Interviewer: What is the target?

Designer: A DUF4176 domain-containing protein from Bacillota, possibly just one domain of it. The binder is an antibody Fv.

Interviewer: Here are the sequences, numbered sequentially along each chain.

Target: MEDFLPIGSVVLLKNANKKLMIYGRKQLQADTGRLWDYVGCLYPEGNISADYTYMFNHLDIAEVIFTGFKNEEEEKFQILLKSIVQKKPEESNG

Starting antibody: VH: QVQLQQWGAGLLKPSETLSLTCAVYGVSWPKKTDYWIRQPPGKGLEWIGEILPSGAIHYNPSLKSRVTISVDTSKNQFSLKLSSVTAADTAVYYCARFESKYIGGELIVLKIWGQGTMVTVSS VL: DIQMTQSPSSLSASVGDRVTITCRASQSVYYALNWYQQKPGKAPKLLIYAASNLASGVPSRFSGSGSGTDFTLTISSLQPEDFATYYCQQNQGNTSTFGQGTKLEIK

Backbone model:
């Protein structure tokens, strides 16, 4: 298993007391150009505005409080998520 | 306008702990990342670490065993401690802040720097 | 652990020249690549963020291009105030690395 948490997972980050719920994975942050493992919103508030969304990597997670729903669709999507990590942009332009 | 002011002792003996503080003044935007960066005299820039809006803190692996970055949100300050210094830690130390915001549909990005602190470790 | 190789280490050019500086990352940093200008005795100034975007207040003669591992800073018509050292910085993942710098001297 490639270790991407499903959307709907609830986590605590290192040095943080506020829970986040994961609602995006492998997303590009426009202002920094960084590709992040996860995008989270505040738990339990949800996605109240773009100002309260946080991008982070799996290594930033201190605790997984709840693992989100996982079915055959999620298993197939994990394959796509792994392919993003494995591709180099210049090779795909080819 | 956002401004960063930094302070701390600039002359240290080997084995002492470097302690620097950076204070943020002015109105800042909601998305921000804070940094510590250093530059030995006549040499290139070296990233020390960052504090993300999420509260995550990342460190340069070569310094990780000796470095601590912390935040005091009540004072709008962040700090750097580097233990067991040697002459190799002699450098100008900068704090910096990355801010971004959409204004009128355009993304406006700023990086704001403190004035720098020359830290000399006597050998 | 991403290494940044910046080239050239130094160059000389005349006012009006087109100048190109490159950075290569040891692994993909996607678009997380910044360019900085630093003049003697001063803090660095952000020129380009996210590989290709001009920071606030930066003249349009500066441009950045590239993604993944290969990145270029271009100055389309060099001005006397462009004498400086230029650094690239990758900021992908949980660490960041600067290139070693390129010292640009005006003939």
């Amino acid at each position: 298993m490639e270790d991407f948490l499903p959307i709907g997972s609830v986590v605590l980050l290192k040095n943080a007391n506020k829970k986040l719920m994961i609602y995006g994975r492998k997303q590009l942050q426009a202002d920094t150009g960084r590709l992040w493992d996860y995008v989270g919103c505040l738990y339990p508030e949800g996605n109240i505005s773009a100002d309260y969304t946080y991008m982070f990597n799996h290594l930033d997670i201190a605790e997984v409080i709840f693992t989100g729903f996982k079915n055959e669709e999620e298993e197939k999507f994990q394959i796509l998520l792994k392919s993003i990590v494995q591709k180099k942009p210049e090779e795909s332009n080819g | 306008q956002v401004q960063l002011q930094q302070w701390g002792a600039g002359l240290l003996k080997p084995s002492e702990t470097l302690s620097l503080t950076c204070a943020v003044y002015g109105v800042s935007w909601p998305k921000k990342t804070d940094y510590w960066i250093r530059q030995p005299p006549g040499k290139g820039l070296e990233w020390i670490g960052e504090i993300l809006p999420s509260g995550a803190i990342h460190y340069n692996p070569s310094l990780k065993s000796r470095v601590t970055i912390s935040v005091d949100t009540s004072k709008n300050q962040f700090s750097l401690k580097l233990s067991s210094v040697t002459a190799a830690d002699t450098a100008v130390y900068y704090c910096a802040r990355f801010e971004s915001k959409y204004i009128g549909g355009e993304l406006i990005v700023l990086k704001i720097w403190g004035q720098g602190t020359m830290v000399t470790v006597s050998s | 652990d991403i290494q940044m190789t910046q080239s050239p280490s130094s160059l000389s050019a005349s006012v009006g020249d087109r100048v190109t500086i490159t950075c290569r990352a040891s692994q993909s940093v996607y678009y997380a690549l910044n360019w900085y200008q630093q003049k003697p005795g001063k803090a660095p100034k952000l020129l380009i963020y996210a590989a290709s975007n001009l920071a606030s207040g930066v003249p349009s003669r500066f441009s950045g291009s590239g993604s993944g591992t290969d990145f270029t800073l271009t100055i389309s018509s060099l001005q006397p105030e462009d004498f400086a050292t230029y650094y690239c910085q990758q900021n992908q993942g949980n660490t960041s690395t600067f290139g070693q710098g390129t010292k640009l001297e005006i003939k």

Where is the site?

Designer: It centers on the target's loop at Asp31 and Thr32 and the strand from Gly33 to Trp36, with Tyr54, Asn57 and Asp60 also taking part. All structures and binding effects here come from computation, not measurement.

Interviewer: Could heavy-chain L52I weaken the interaction with the target?

Designer: Yes, it likely weakens it greatly. Leu52 in CDR-H2 rests against the target's Trp36, and isoleucine yields no reliable binding pose. Branching closer to the backbone may spoil that fit.

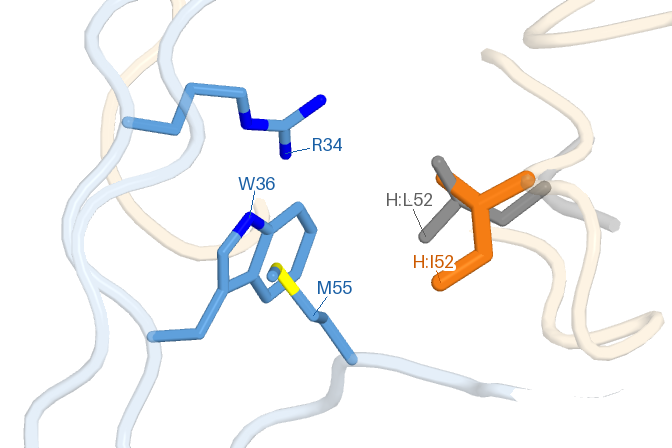
Heavy-chain L52I near target Arg34, Trp36 and Met55, with the old side chain gray, the new one orange and target residues blue. Each close-up shows one of several predicted models, with close polar atoms joined by dashes; some don't hold up in repeat predictions, and the text doesn't count them.

Interviewer: Would heavy-chain P30S be considered an affinity-maturing change?

Designer: No, predicted affinity erodes sharply. Pro30 in CDR-H1 touches the target's Asp51, and with serine the complex becomes uncertain. Proline's rigid ring may be holding the loop in shape.

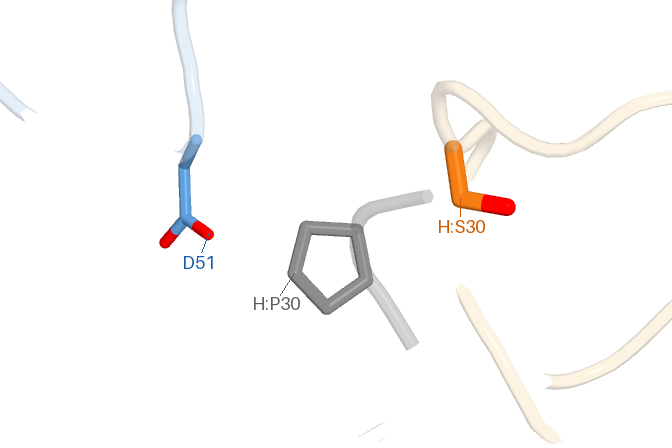
Heavy-chain P30S, overlaid on the earlier pose, near target Asp51.

Interviewer: Can you tell me whether light-chain A32V damages the interface?

Designer: Yes, binding likely suffers badly. Ala32 in CDR-L1 hydrogen-bonds backbone to backbone with the target's Gly33 and lies against Arg34. Valine gives no convincing pose, perhaps because it crowds that close approach.

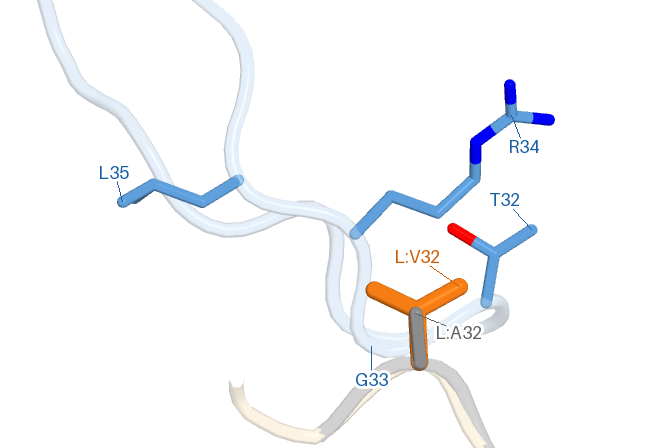
Heavy atoms of light-chain A32V, overlaid on the earlier pose, near target Gly33 and Arg34.

Interviewer: Is light-chain A32G a downgrade from the current lead?

Designer: Yes, a large predicted downgrade, again without a dependable pose. Glycine removes the methyl group beside the target's Arg34 and loosens the backbone, so smallness alone seems insufficient.

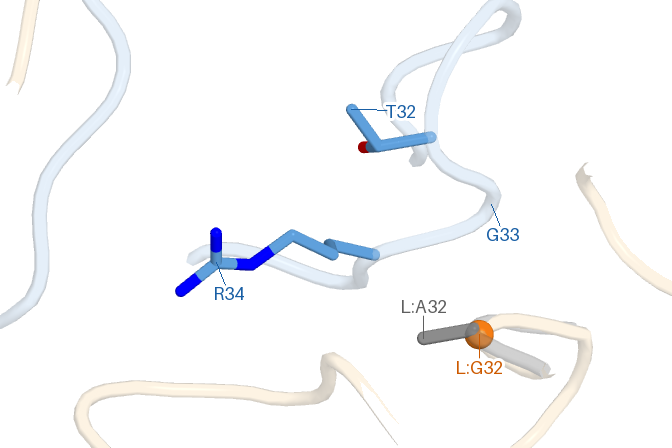
Light-chain A32G, overlaid on the earlier pose, near target Gly33 and Arg34.

Interviewer: Does light-chain Y31W reduce binding?

Designer: Yes, predicted binding drops steeply. Tyr31 in CDR-L1 contacts the target's Leu28 and Gly33, with a backbone hydrogen bond to the latter. Tryptophan leaves the docking unresolved, and its larger ring may not fit.

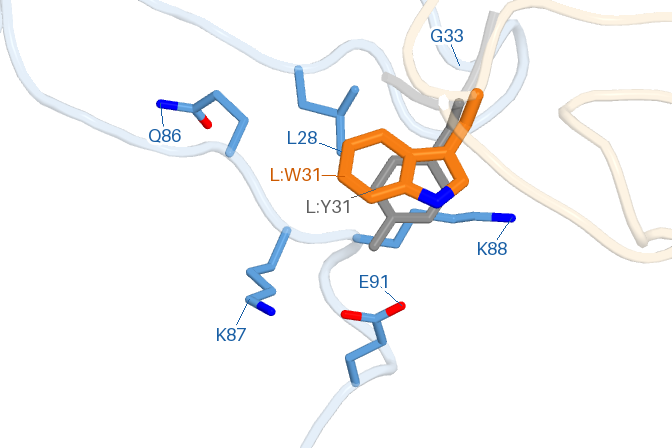
Light-chain Y31W near target Leu28, Gly33 and Lys88.

Interviewer: Could light-chain N94L weaken the interaction?

Designer: Yes, it likely does. Asn94 in CDR-L3 hydrogen-bonds to the target's Asn57 and Asp60, while leucine only leans on Leu59. Heavy-chain His58 also loses its packing against Asp60, and light-chain Gly93 its bond to Arg34. A hydrophobic contact seems poor compensation.

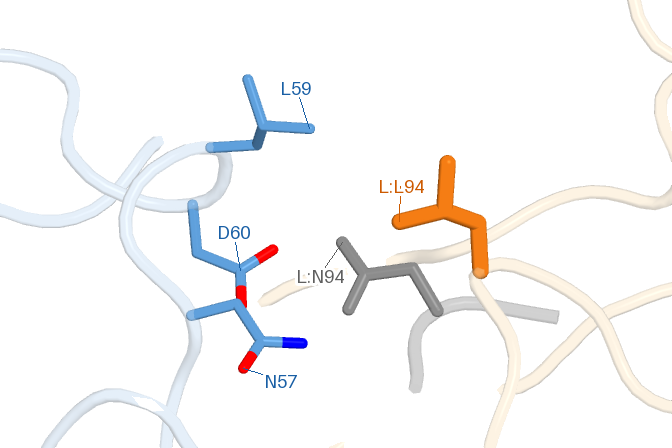
Light-chain N94L near target Asn57, Leu59 and Asp60.

Interviewer: Would heavy-chain F98L count as affinity-maturing?

Designer: Yes, predicted affinity improves, and this becomes the current lead. Phe98 in CDR-H3 presses on the target's Asp31 and Thr32, which leucine only grazes. However, heavy-chain Leu107 gains contact with the target's Ala30, and heavy-chain Val109 with Asp31, although His58 stops packing against Asp60. The smaller side chain may let the loop settle closer.

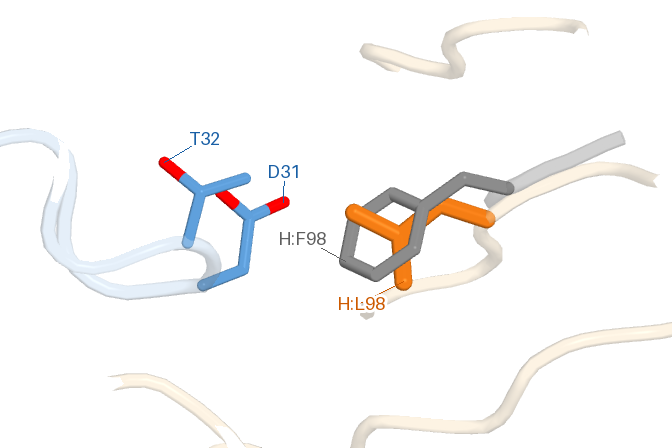
Heavy-chain F98L near target Asp31 and Thr32.

Interviewer: With Leu98 in place, does heavy-chain L110K damage the interface?

Designer: Yes, binding likely suffers severely. Neither leucine nor lysine at this CDR-H3 position keeps steady contact with the target, so contacts don't explain it. A charge might disturb the antibody's own packing.

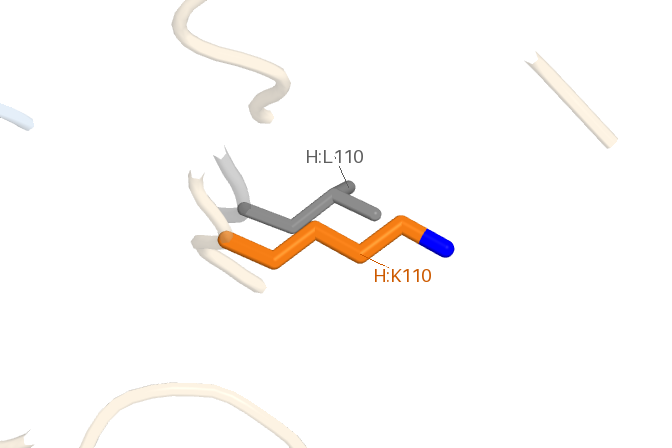
Heavy-chain L110K, with no target residue close enough to draw.

Interviewer: Should light-chain Y31S be considered a downgrade?

Designer: No, it is essentially a lateral move in the predictions, and the current lead keeps tyrosine. Tyr31 lies against the target's Gly33, whereas serine just brushes Thr32 and Gly33. The ring appears dispensable, even though a larger one is poorly tolerated.

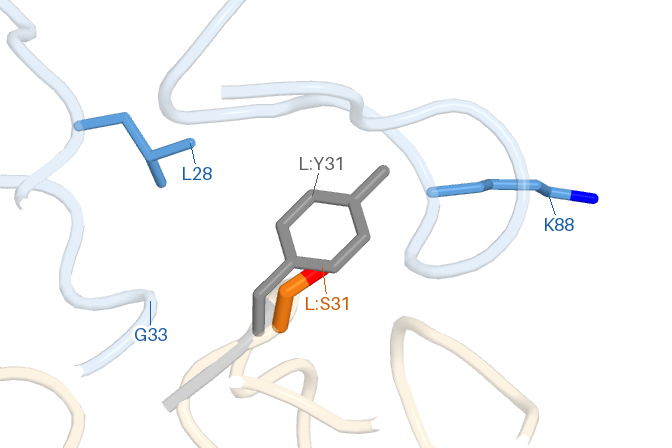
Light-chain Y31S near target Leu28, Gly33 and Lys88.

Interviewer: Does light-chain N91K reduce binding?

Designer: Yes, the expected loss is large. Asn91 in CDR-L3 sits against the target's Arg34 and hydrogen-bonds to it through the backbone. Lysine gives no trustworthy pose, plausibly because it brings positive charge beside arginine.

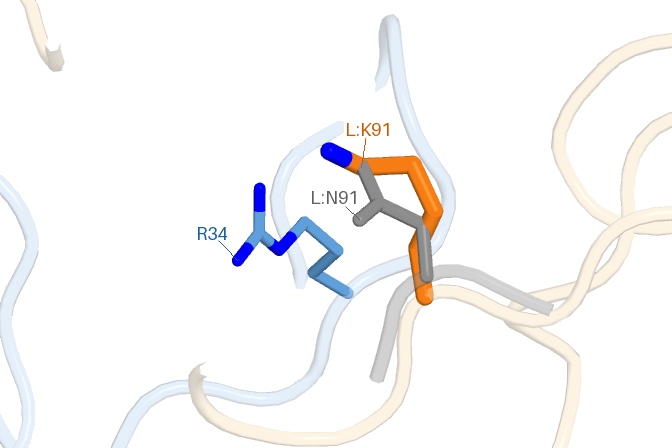
Light-chain N91K, overlaid on the earlier pose, near target Arg34.

Interviewer: Could light-chain N91R weaken the interaction?

Designer: Yes, it likely weakens it drastically. Asparagine's contacts with the target's Arg34 again give way to an uncertain complex. Lysine and arginine are both long and positive, so crowding, repulsion or both could be responsible.

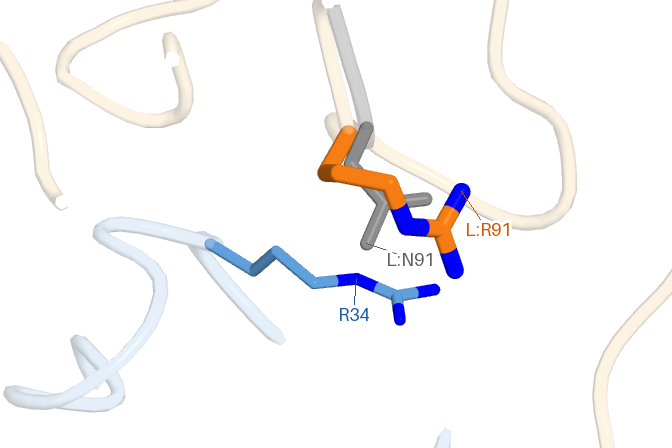
Light-chain N91R near target Arg34.

Interviewer: Would light-chain A32Y mature affinity?

Designer: No, modelled affinity falls a long way, and no clear pose emerges. A ring probably cannot fit where alanine meets the target's Gly33 and Arg34. Together with valine and glycine, this suggests a space sized for a methyl group.

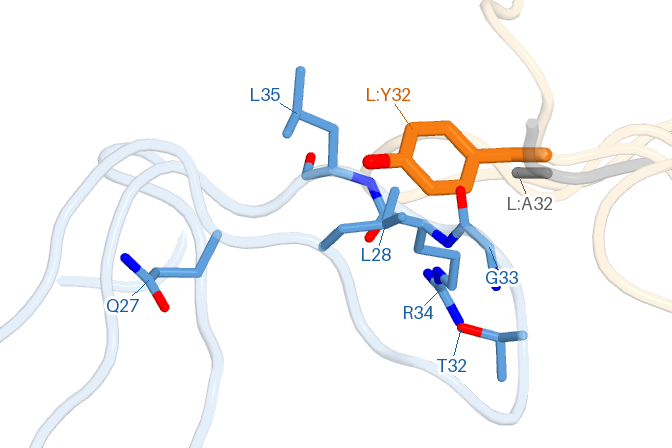
Light-chain A32Y, overlaid on the earlier pose, near target Gly33, Arg34 and Leu35.

Interviewer: Can you say whether heavy-chain P53N damages the interface?

Designer: Yes, binding likely suffers. Pro53 in CDR-H2 rests on the target's Tyr54. Asparagine keeps that contact and adds a hydrogen bond to the Thr53 backbone, while heavy-chain His58 regains its packing against Asp60. Those gains don't explain a loss, but giving up proline's rigidity might.

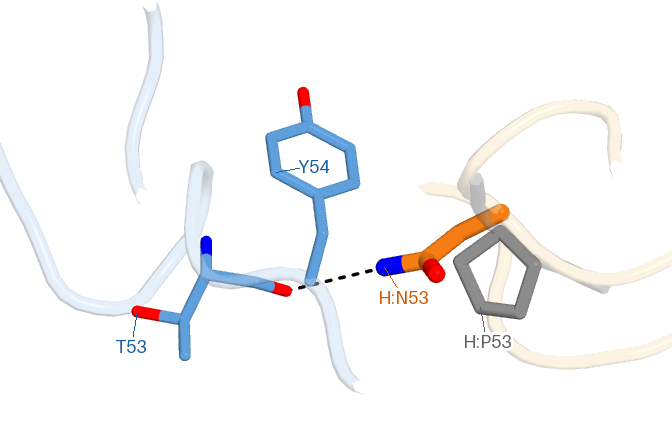
Heavy-chain P53N near target Thr53 and Tyr54.

Interviewer: Is heavy-chain S54G a downgrade from the current lead?

Designer: Yes, a predicted downgrade. Ser54, also in CDR-H2, nestles against the target's Tyr54, while glycine only skims Leu13, Ala16 and Tyr54. Even a small side chain seems to provide useful packing or restraint.

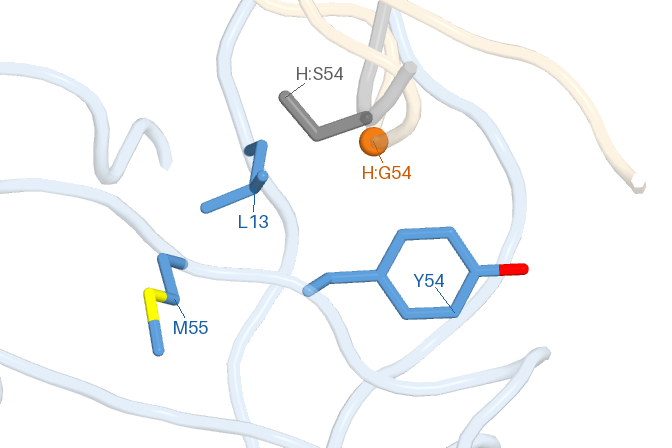
Heavy-chain S54G near target Leu13, Tyr54 and Met55.

Interviewer: Does light-chain G93Q reduce binding?

Designer: Yes, computed binding falls sharply. Gly93 in CDR-L3 makes a backbone hydrogen bond to the target's Arg34, and glutamine keeps it, so the contacts offer no explanation. The loop may need a backbone shape that glycine adopts most easily.

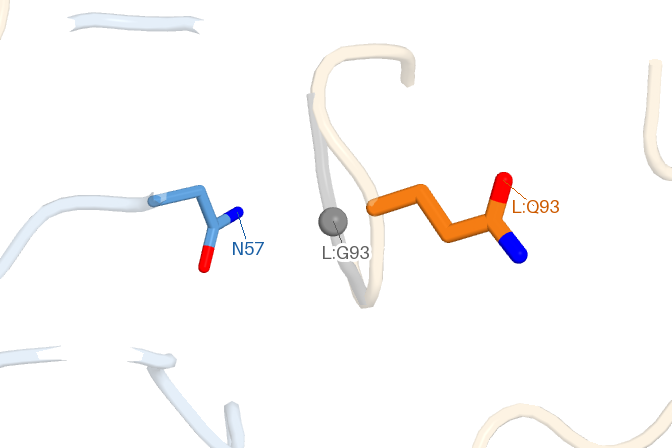
Light-chain G93Q near target Asn57.

Interviewer: Could heavy-chain E50D weaken the interaction?

Designer: Yes, it likely weakens it severely. Glu50 in CDR-H2 forms a salt bridge with the target's Arg34, and aspartate produces no credible pose. The charge is the same, so being one carbon shorter probably matters.

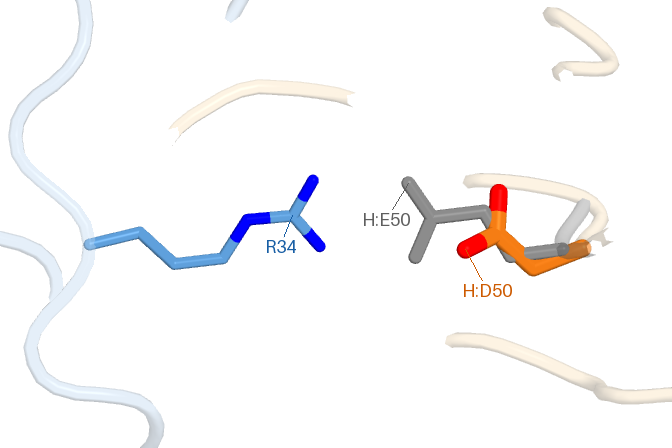
Heavy-chain E50D, overlaid on the earlier pose, near target Arg34.

Interviewer: Would light-chain G93P be an affinity-maturing swap?

Designer: No, predicted affinity erodes greatly. Proline touches the target's Arg34, Trp36 and Asn57 but loses glycine's backbone bond to Arg34. Among its light-chain neighbors, Asn91 trades packing on Arg34 for a hydrogen bond, Gln92 loses its bond to the Leu35 backbone, and Asn94 loses its bond to Asp60. This also fits a loop that needs glycine's freedom.

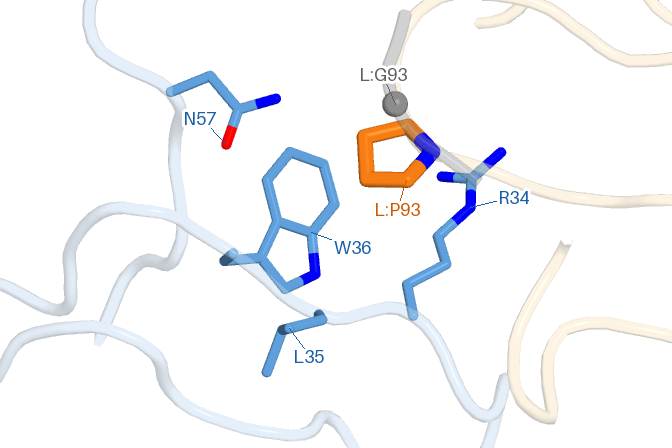
Light-chain G93P near target Arg34, Leu35, Trp36 and Asn57.

Interviewer: Does heavy-chain A56L damage the interface?

Designer: No, it likely benefits binding, and it joins Leu98 in the current lead. Ala56 in CDR-H2 touches the target's Asp60, and leucine keeps that contact while reaching Leu13. The added hydrophobic packing plausibly outweighs the contact lost between heavy-chain Pro30 and the target's Asp51.

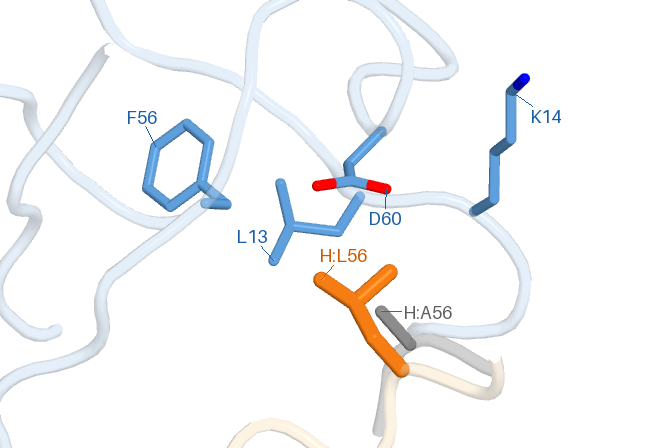
Heavy-chain A56L near target Leu13, Lys14, Phe56 and Asp60.

Interviewer: Which design comes out best overall?

Designer: The one carrying heavy-chain F98L and A56L. It is predicted to bind far better than the start, with a confidently modelled interface.

Its sequence is: VH: QVQLQQWGAGLLKPSETLSLTCAVYGVSWPKKTDYWIRQPPGKGLEWIGEILPSGLIHYNPSLKSRVTISVDTSKNQFSLKLSSVTAADTAVYYCARLESKYIGGELIVLKIWGQGTMVTVSS VL: DIQMTQSPSSLSASVGDRVTITCRASQSVYYALNWYQQKPGKAPKLLIYAASNLASGVPSRFSGSGSGTDFTLTISSLQPEDFATYYCQQNQGNTSTFGQGTKLEIK

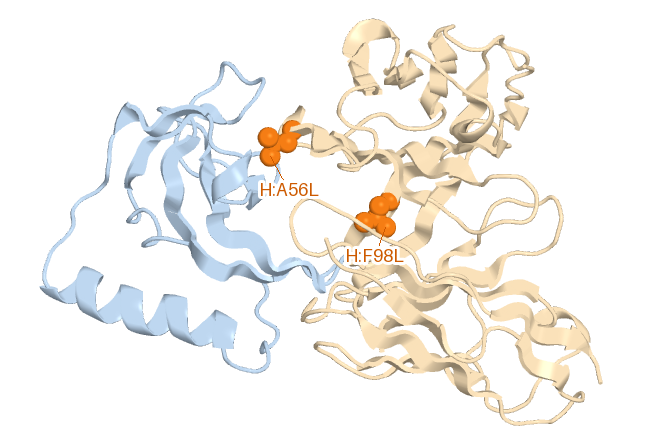
The whole final complex, with the target pale blue, the binder pale orange and side chains that differ from the start as orange spheres.

Interviewer: What does this target want from a binder?

Designer: The predictions favor a precise fit around its Arg34: heavy-chain Glu50 for charge and reach, with compact, neutral Ala32, Asn91 and Gly93 on the light chain. Its Asn57 and Asp60 suit a polar partner, light-chain Asn94, with heavy-chain His58 also bonding to Asp60.

On the heavy chain, they favor Leu52 against the target's Trp36, Pro53 and Ser54 against Tyr54, and Leu56 reaching Leu13. Leucine beats phenylalanine at heavy-chain position 98, where CDR-H3 meets the target's Asp31. Light-chain position 31 accepts tyrosine or serine, but tryptophan fares poorly.

They argue against long positive side chains beside Arg34, resizing light-chain Ala32 and replacing residues that probably support the loops: light-chain Gly93 and heavy-chain Pro30, Pro53 and Leu110. Extra contacts do not reliably improve predicted binding when they cost hydrogen bonds or loop shape.